# Designing a minibinder for the Oscillospiraceae arginine repressor

Target, the arginine repressor from Oscillospiraceae: MKATRHAKILELIQNHTVTTQEELQTLLEGCGFYATQATISRDIRELRLVKVLSPGGLYYYTQNTAAPADTLQLSGDSVFMRSIRSVDCAGNIVVIKTHSAMASAVCEAVDNSNRPEILGTIAGENTIFVLLKTEHFADEFCNHLRELMKKNLSR

Starting binder: WPRDSADALRISLLNGTTVRLNRADITRASPLAFGRRLARYARERGYEAILDRDGDTLNIAIYGEDADDDDDDADAAEALEILRDFLRRYGLAQ

Here is the predicted structure of the unmutated complex.
Amino acid sequence: MKATRHAKILELIQNHTVTTQEELQTLLEGCGFYATQATISRDIRELRLVKVLSPGGLYYYTQNTAAPADTLQLSGDSVFMRSIRSVDCAGNIVVIKTHSAMASAVCEAVDNSNRPEILGTIAGENTIFVLLKTEHFADEFCNHLRELMKKNLSR
Amino acid sequence: WPRDSADALRISLLNGTTVRLNRADITRASPLAFGRRLARYARERGYEAILDRDGDTLNIAIYGEDADDDDDDADAAEALEILRDFLRRYGLAQ
Repeated sequence: MKATRHAKILELIQNHTVTTQEELQTLLEGCGFYATQATISRDIRELRLVKVLSPGGLYYYTQNTAAPADTLQLSGDSVFMRSIRSVDCAGNIVVIKTHSAMASAVCEAVDNSNRPEILGTIAGENTIFVLLKTEHFADEFCNHLRELMKKNLSR
Repeated sequence: WPRDSADALRISLLNGTTVRLNRADITRASPLAFGRRLARYARERGYEAILDRDGDTLNIAIYGEDADDDDDDADAAEALEILRDFLRRYGLAQ
């Protein structure tokens, strides 16, 4: 029962932008899981969930997945950020254009970010399509990448 | 958390018992400062205490470190005694 509730929590935060414990409680009740607020707080701690800042300025719950220092990842200090030429979005797709030969490395870094809002990616030689769950997520992700590109350029 | 603007502190126990303290009820500290003191008090006595914000209310969940999911009422009774002892020492309860 605890393990089943935990699995549902992980599913819910992967499929929704959950910003409060009350919201999580409501979603769980909709799935037939009736847990108190204190129980949900304990579950969040035991699952090691964290609140992260979305590109749109909202904190939301996600799994704490730390990458090793030598793993490709989305950051302002990352070598792969220097290979990005432009980022645009159309609906729920973010289009990333890269310098030649770098699309696969950038795509792997996006995949390694373990963002639950990303459904999948496709990489060509110079272009990456990132499919996000919603148009809102795509806009937020696109803006986030643009801010990281600015930080990288100012160094 | 940023400097606290919350209006209230809600204390939650595993069996669903809640106690709400509004800013006016906490005469010597902000809800955040009070909640942090309560959390420290509980942790020193072997209880978990988790602060989180839901809108204008700060939530603090208090439960035993070894709490069993199947005995929420017993855990809540113990956590409630911790809360009552803290409130007495803080001057909010007899």

All structures and binding outcomes here are computed predictions, and none comes from an experiment.

## Design 1: R36->A

Binder R36, in helix 1, has no stable contact with the target. Carrying R36->A, the binder is predicted to bind better than the starting design, and this variant becomes the reference, the best design so far.

The pose shifts, and A36 rests against target S104 and A105. Binder L32 reaches target F80, while binder R37 and R40 form salt bridges with target E125 and D111, respectively. The small side chain probably lets the helix approach more closely.

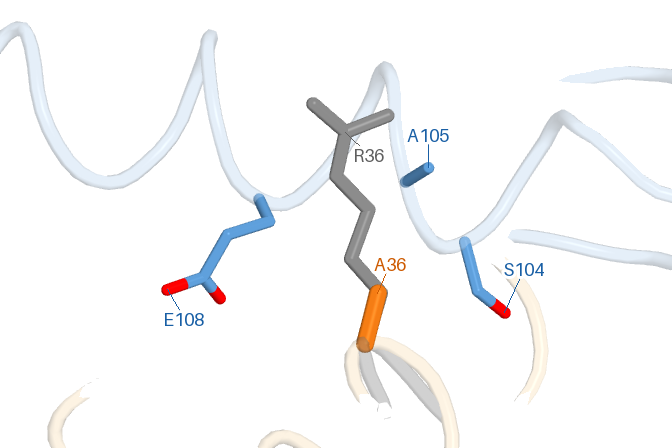
R36->A near target S104, A105 and E108, with the old binder overlaid on the new pose (old side chain gray, new orange, target residues blue). Throughout, dashed lines are the polar contacts of just the one model drawn; the text goes by what most predictions agree on, which may be fewer bonds.

## Design 2: A36->S, R37->Y, D69->N

Binder A36 touches target S104 and A105, its neighbor R37 pairs with target E125, and binder loop residue D69 pairs with target R42. This variant is predicted to be a worse binder than the reference.

The model finds no reliable placement for it. Removing charged partners may be costly, but the three changes cannot be separated.

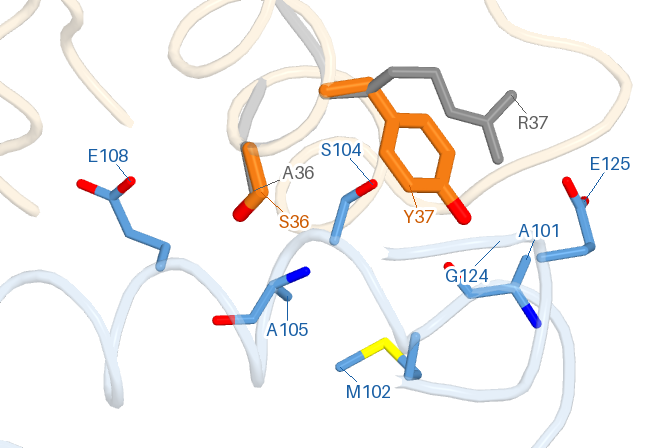
A36->S and R37->Y overlaid on the earlier pose, near target S104, A105 and E125.

## Design 3: P2->V, L14->M, R53->H

In the binder, P2 grazes target R82 and S83, and R53 hydrogen-bonds through its backbone to target K51. Loop residue L14 makes a backbone bond to target T36 and lies against A38 and R42. The changes render the binder neither more nor less potent in the prediction, so the reference stands.

V2 has no lasting contact, and M14 trades target R42 for T39. Both backbone bonds survive, plausibly because they depend little on the side chain.

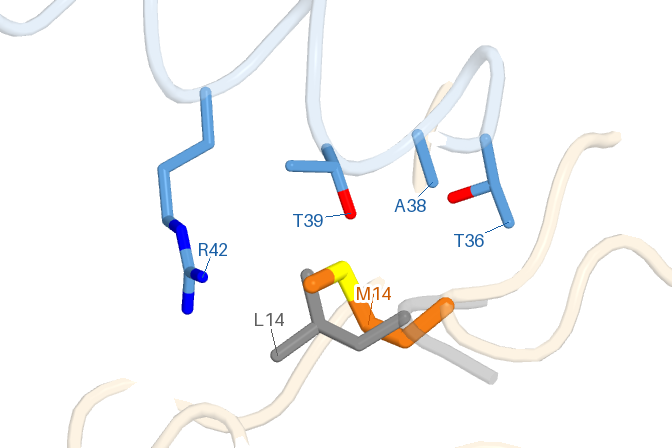
L14->M beside target T36, A38, T39 and R42.

## Design 4: I50->M, D54->N, A67->S

On binder strand 3, I50 touches target S41 and R45, and D54 lies against target T20, near the like-charged E22. Binder loop residue A67 skims target R42. Per the model, binding moves upward, and all three changes are kept.

M50 reaches target I44, N54 hydrogen-bonds to target E22, and S67 bonds to target R42. Binder R10 and N59 also engage target E22. Relief of charge repulsion and new hydrogen bonds may both help, although no change is isolated here.

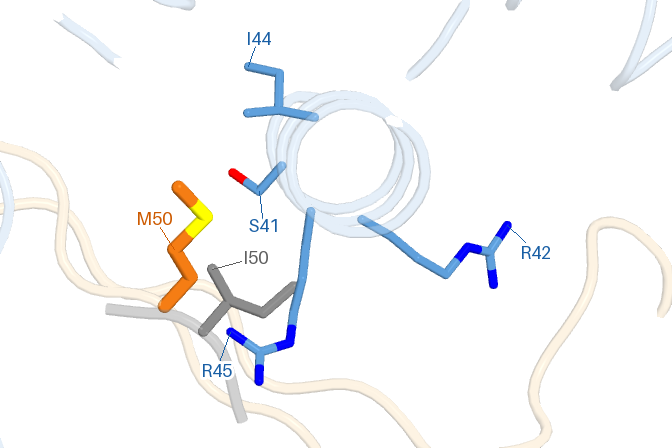
I50->M among target S41, R42, I44 and R45.

## Design 5: L13->W

Binder L13, on strand 1, only brushes target T36 and A38. The L13->W variant should bind far less tightly than the reference, according to the model.

No dependable pose emerges. Since leucine offers the target so little, the bulky ring may instead disturb the binder's own structure.

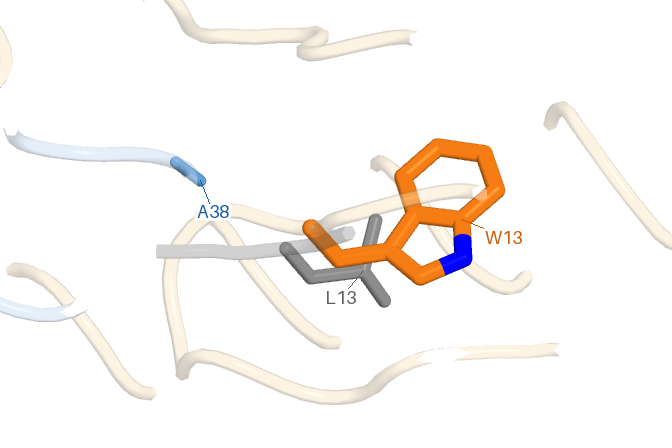
L13->W overlaid on the earlier pose, near target A38.

## Design 6: A36->F

Binder A36 sits against target A105. Should A36->F be made, recognition of the target is expected to deteriorate.

The pose shifts, F36 finds no stable partner, and binder L32, R37 and R40 lose the contacts gained in design 1. Like arginine, phenylalanine appears too large for this close approach.

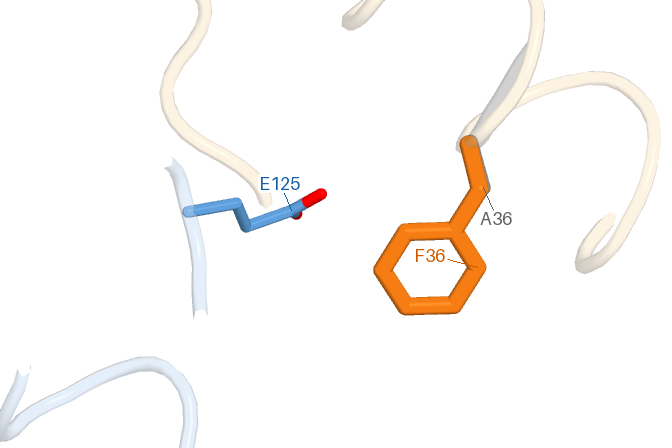
A36->F near target E125, with the old binder overlaid on the new pose.

## Design 7: D69->E

Binder D69 forms salt bridges with target R5 and R42. Carrying D69->E, the binder is predicted to bind like the reference, which retains aspartate.

E69 keeps target R5 but gives up R42 and approaches the like-charged D43. Binder D52 gains a bond to the target Q21 backbone, and binder R53 pairs with target D77. The gains and losses may cancel.

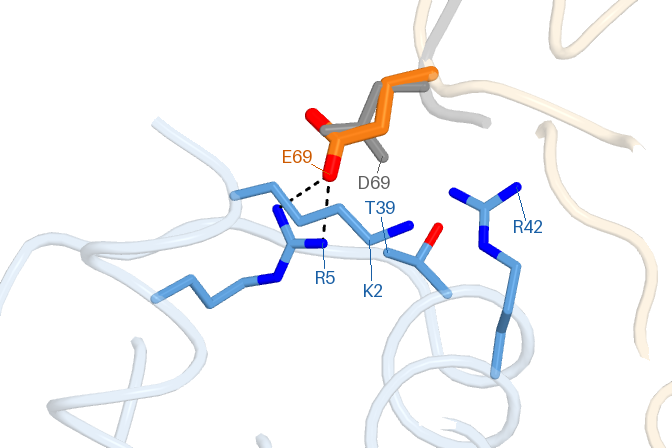
D69->E near target K2, R5, T39 and R42.

## Design 8: R40->M

Binder R40, in helix 1, touches target C107, pairs with D111 and hydrogen-bonds to the T121 backbone. The R40->M variant is modelled as a worse binder than the reference.

M40 holds no partner and the pose moves, separating binder L32, R37 and R43 from target F80, E125 and E108, respectively. Methionine lacks arginine's charge and hydrogen-bond donors, which probably help anchor the helix.

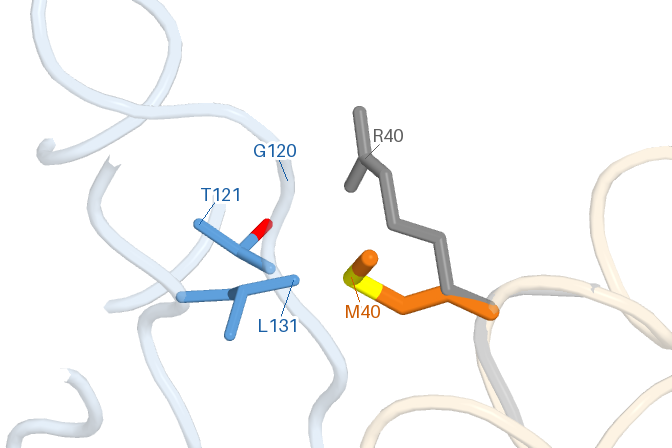
R40->M near target G120, T121 and L131, with the old binder overlaid on the new pose.

## Design 9: Y63->W

Binder Y63, on strand 4, lies against target R42. Y63->W renders the binder more potent in the prediction and is carried forward.

W63 spans target S41, R42 and R45, and its broader ring probably suits the long arginine side chains. Binder S12, A49 and D52 gain contacts with target Q37, R45 and Q21, respectively, while binder E48 loses its packing against target R45 and binder N59 its bond to target E22.

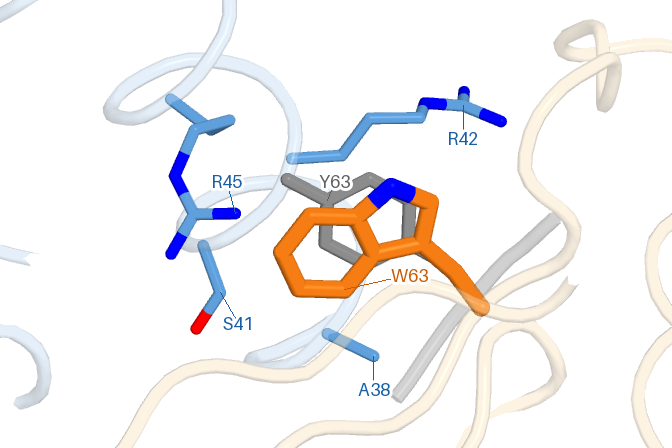
Y63->W beside target A38, S41, R42 and R45.

## Design 10: D69->E

With W63 in place, binder D69 still bridges target R5 and R42. Per the model, binding after D69->E moves neither up nor down, and aspartate stays.

E69 pairs with target R5, touches K2 and again nears D43. This basic patch seems to accept either acid.

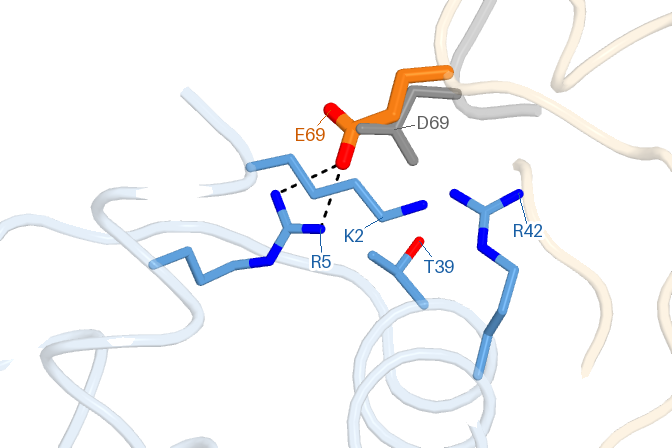
D69->E with target K2, R5, T39 and R42.

## Design 11: D25->E, I26->L, L32->I

Binder loop residues D25 and I26 have no persistent target contacts, while L32, in helix 1, touches target F80. The variant should bind more tightly by the model's estimate, and it becomes the reference.

E25 and L26 still lack partners, but I32 nestles among target L74, D77, F80 and M102. Binder R3 and R53 gain backbone bonds to target R82 and S75, respectively, although binder R40 leaves target S104. A better fit to this largely hydrophobic patch is plausible, but the loop changes may contribute indirectly.

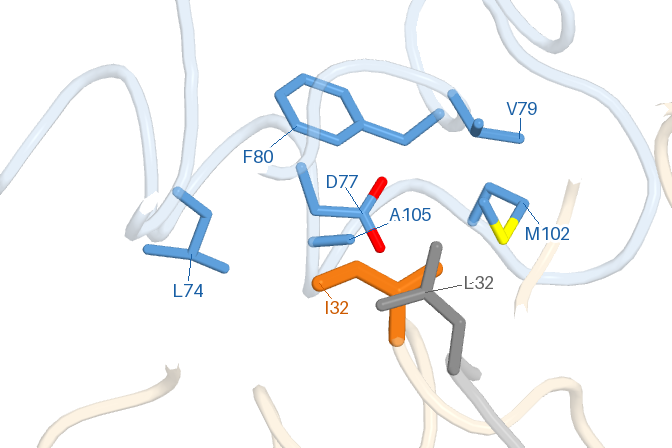
L32->I among target L74, D77, V79, F80, M102 and A105.

## Design 12: L58->N

Binder L58, on strand 4, makes only glancing contact with target D77. Should L58->N be made, recognition is predicted to deteriorate.

N58 has no stable partner. Binder R40 gains bonds to target T121, but binder R3 and D4 release target R82, and binder I32 leaves target L74. A polar residue here may unsettle the packing that positions these groups.

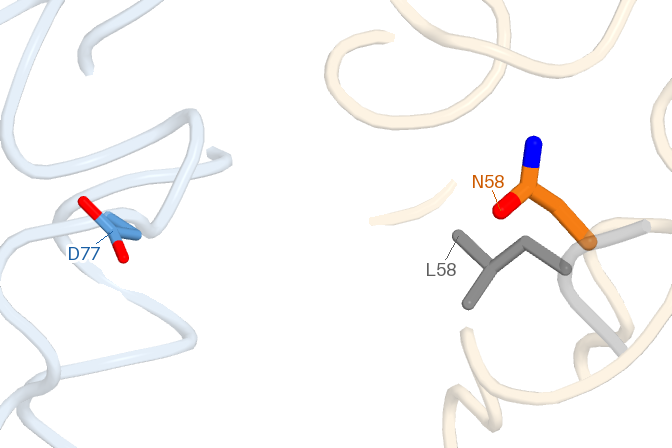
L58->N near target D77.

## Design 13: R3->P, A33->V, D69->E

Binder R3 and A33 make backbone hydrogen bonds to target R82 and S104, respectively, and binder D69 bridges target R5 and R42. Carrying these changes, the binder is expected to bind worse than the reference.

P3 loses contact, V33 touches target A101 instead, and E69 keeps its salt bridges. Binder D4 parts from target R82, and binder I32 from target L74 and D77. Because D69->E alone is neutral in earlier designs, suspicion falls on the other two changes.

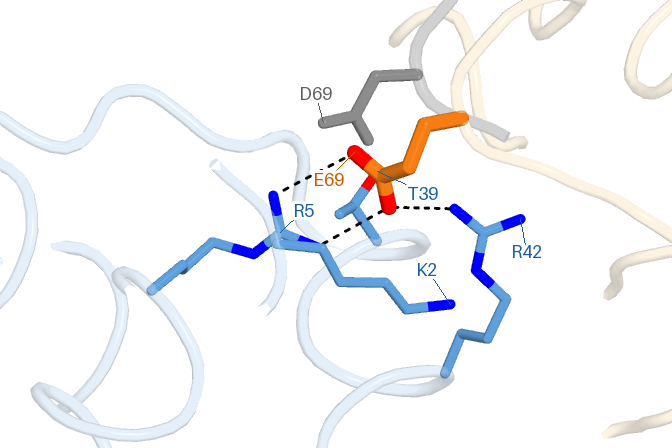
D69->E beside target K2, R5, T39 and R42.

## Design 14: L13->I

Binder L13 lightly touches target T36 and A38. The L13->I variant is predicted to be a far worse binder than the reference.

I13 makes the same faint contacts, so these do not explain the drop. Elsewhere, binder R3, I32 and R53 lose contacts with target R82, D77 and S75, respectively, despite gains at binder L14 and N54. Together with design 5, this suggests that leucine's particular shape supports the binder's structure.

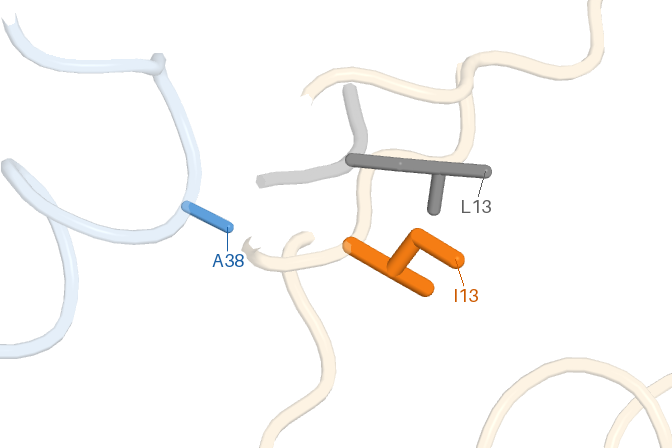
L13->I near target A38.

## Design 15: D68->Q

Binder loop residue D68 hydrogen-bonds through its backbone to target R42. D68->Q renders the binder less potent in the model.

Q68 merely grazes target R42, though binder L14 gains contact with target T39. Aspartate may help shape the loop, and its charge probably suits the basic surface.

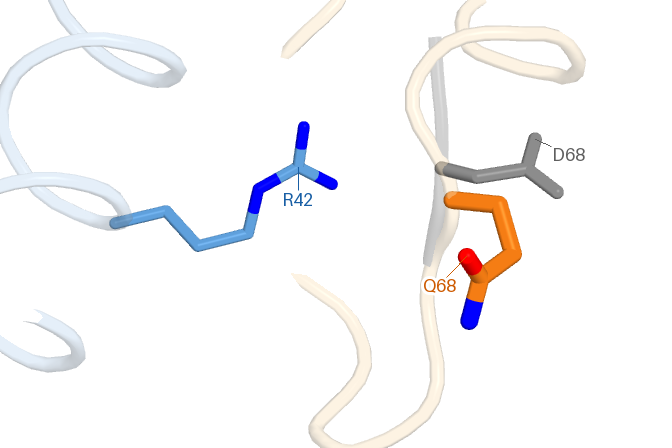
D68->Q beside target R42.

## Design 16: M50->I

Binder M50 lies across target S41, I44 and R45. Per the model, binding after M50->I moves sharply downward.

I50 retains only target S41. Binder L51 gains target E108, but binder R3 loses target R82, and binder I32 loses target L74 and D77. Reversing this one change from design 4 suggests that methionine's unbranched reach matters, at least in the present background.

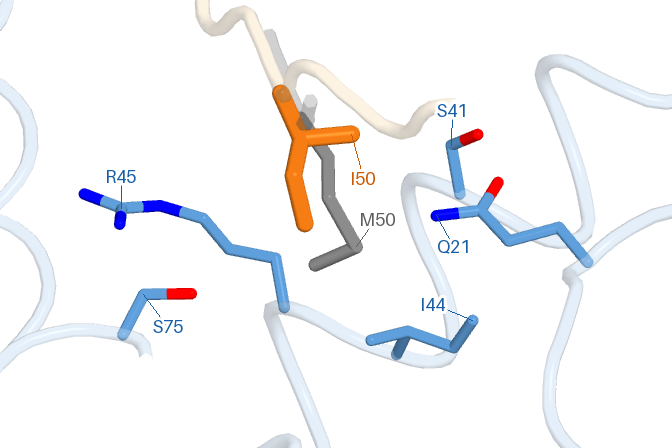
M50->I near target Q21, S41, I44, R45 and S75.

## Design 17: V19->I, A33->V, D69->E

Binder V19, on strand 2, has no regular target contact. Binder A33 bonds through its backbone to target S104, and binder D69 bridges target R5 and R42. The variant should, by prediction, bind less tightly than the reference.

I19 has no partner either, V33 only skims target M102, and E69 keeps its salt bridges. Binder L51 gains target E108, but the links to target R82 and the contact between binder I32 and target L74 disappear. A33->V, shared with design 13, may crowd the helix, although it is never tested alone.

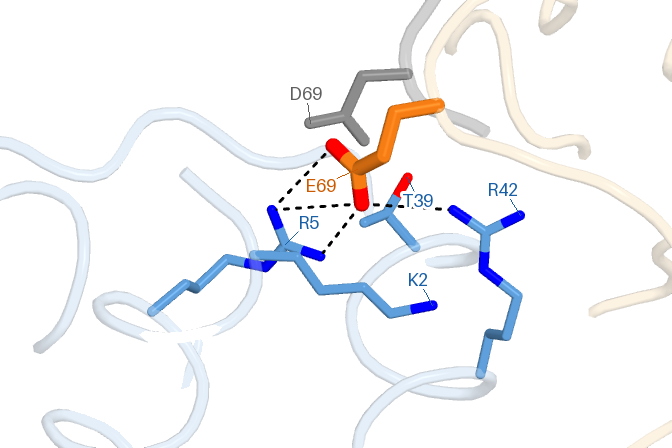
D69->E alongside target K2, R5, T39 and R42.

## What the target favors

Design 11 is the best overall, predicted to bind far better than the start, with a confidently modelled interface. It carries D25->E, I26->L, L32->I, R36->A, I50->M, D54->N, Y63->W and A67->S.

Final binder: WPRDSADALRISLLNGTTVRLNRAELTRASPIAFGARLARYARERGYEAMLDRNGDTLNIAIWGEDSDDDDDDADAAEALEILRDFLRRYGLAQ

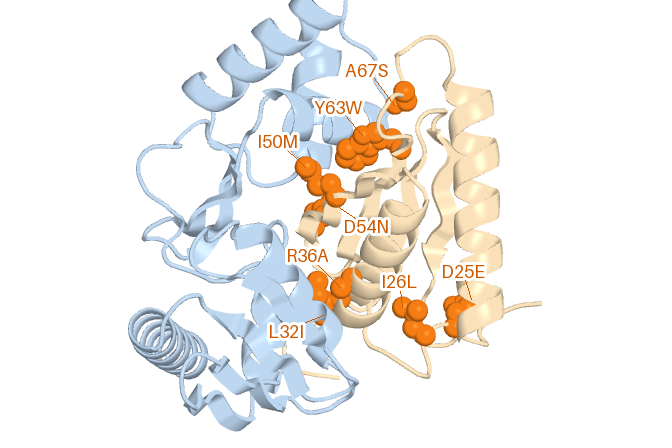
The final complex, with the target pale blue, the binder pale orange and side chains that differ from the start as orange spheres.

Against the target helix bearing S41, R42, I44 and R45, the predictions favor long, flexible methionine at binder position 50 and broad, aromatic tryptophan at 63. The basic target residues R5 and R42 suit a polar, acidic binder loop, with aspartate at 68 and either acid at 69. Near acidic target E22, the best design uses neutral N54, while binder D52 engages target Q21, K51 and Y61.

On binder helix 1, the predictions favor a hydrophobic residue at 32 facing target F80 and M102, and small alanine at 36, and probably 33, near target S104 and A105. Arginine is preferred at binder position 40, and binder R37 and R43 complement target E125 and E108.

The predictions argue against bulk at binder position 36, a return to isoleucine at 50, and loss of charge at 40 or 68. They also favor keeping binder L13 and L58, which appear to support the interface while hardly touching the target.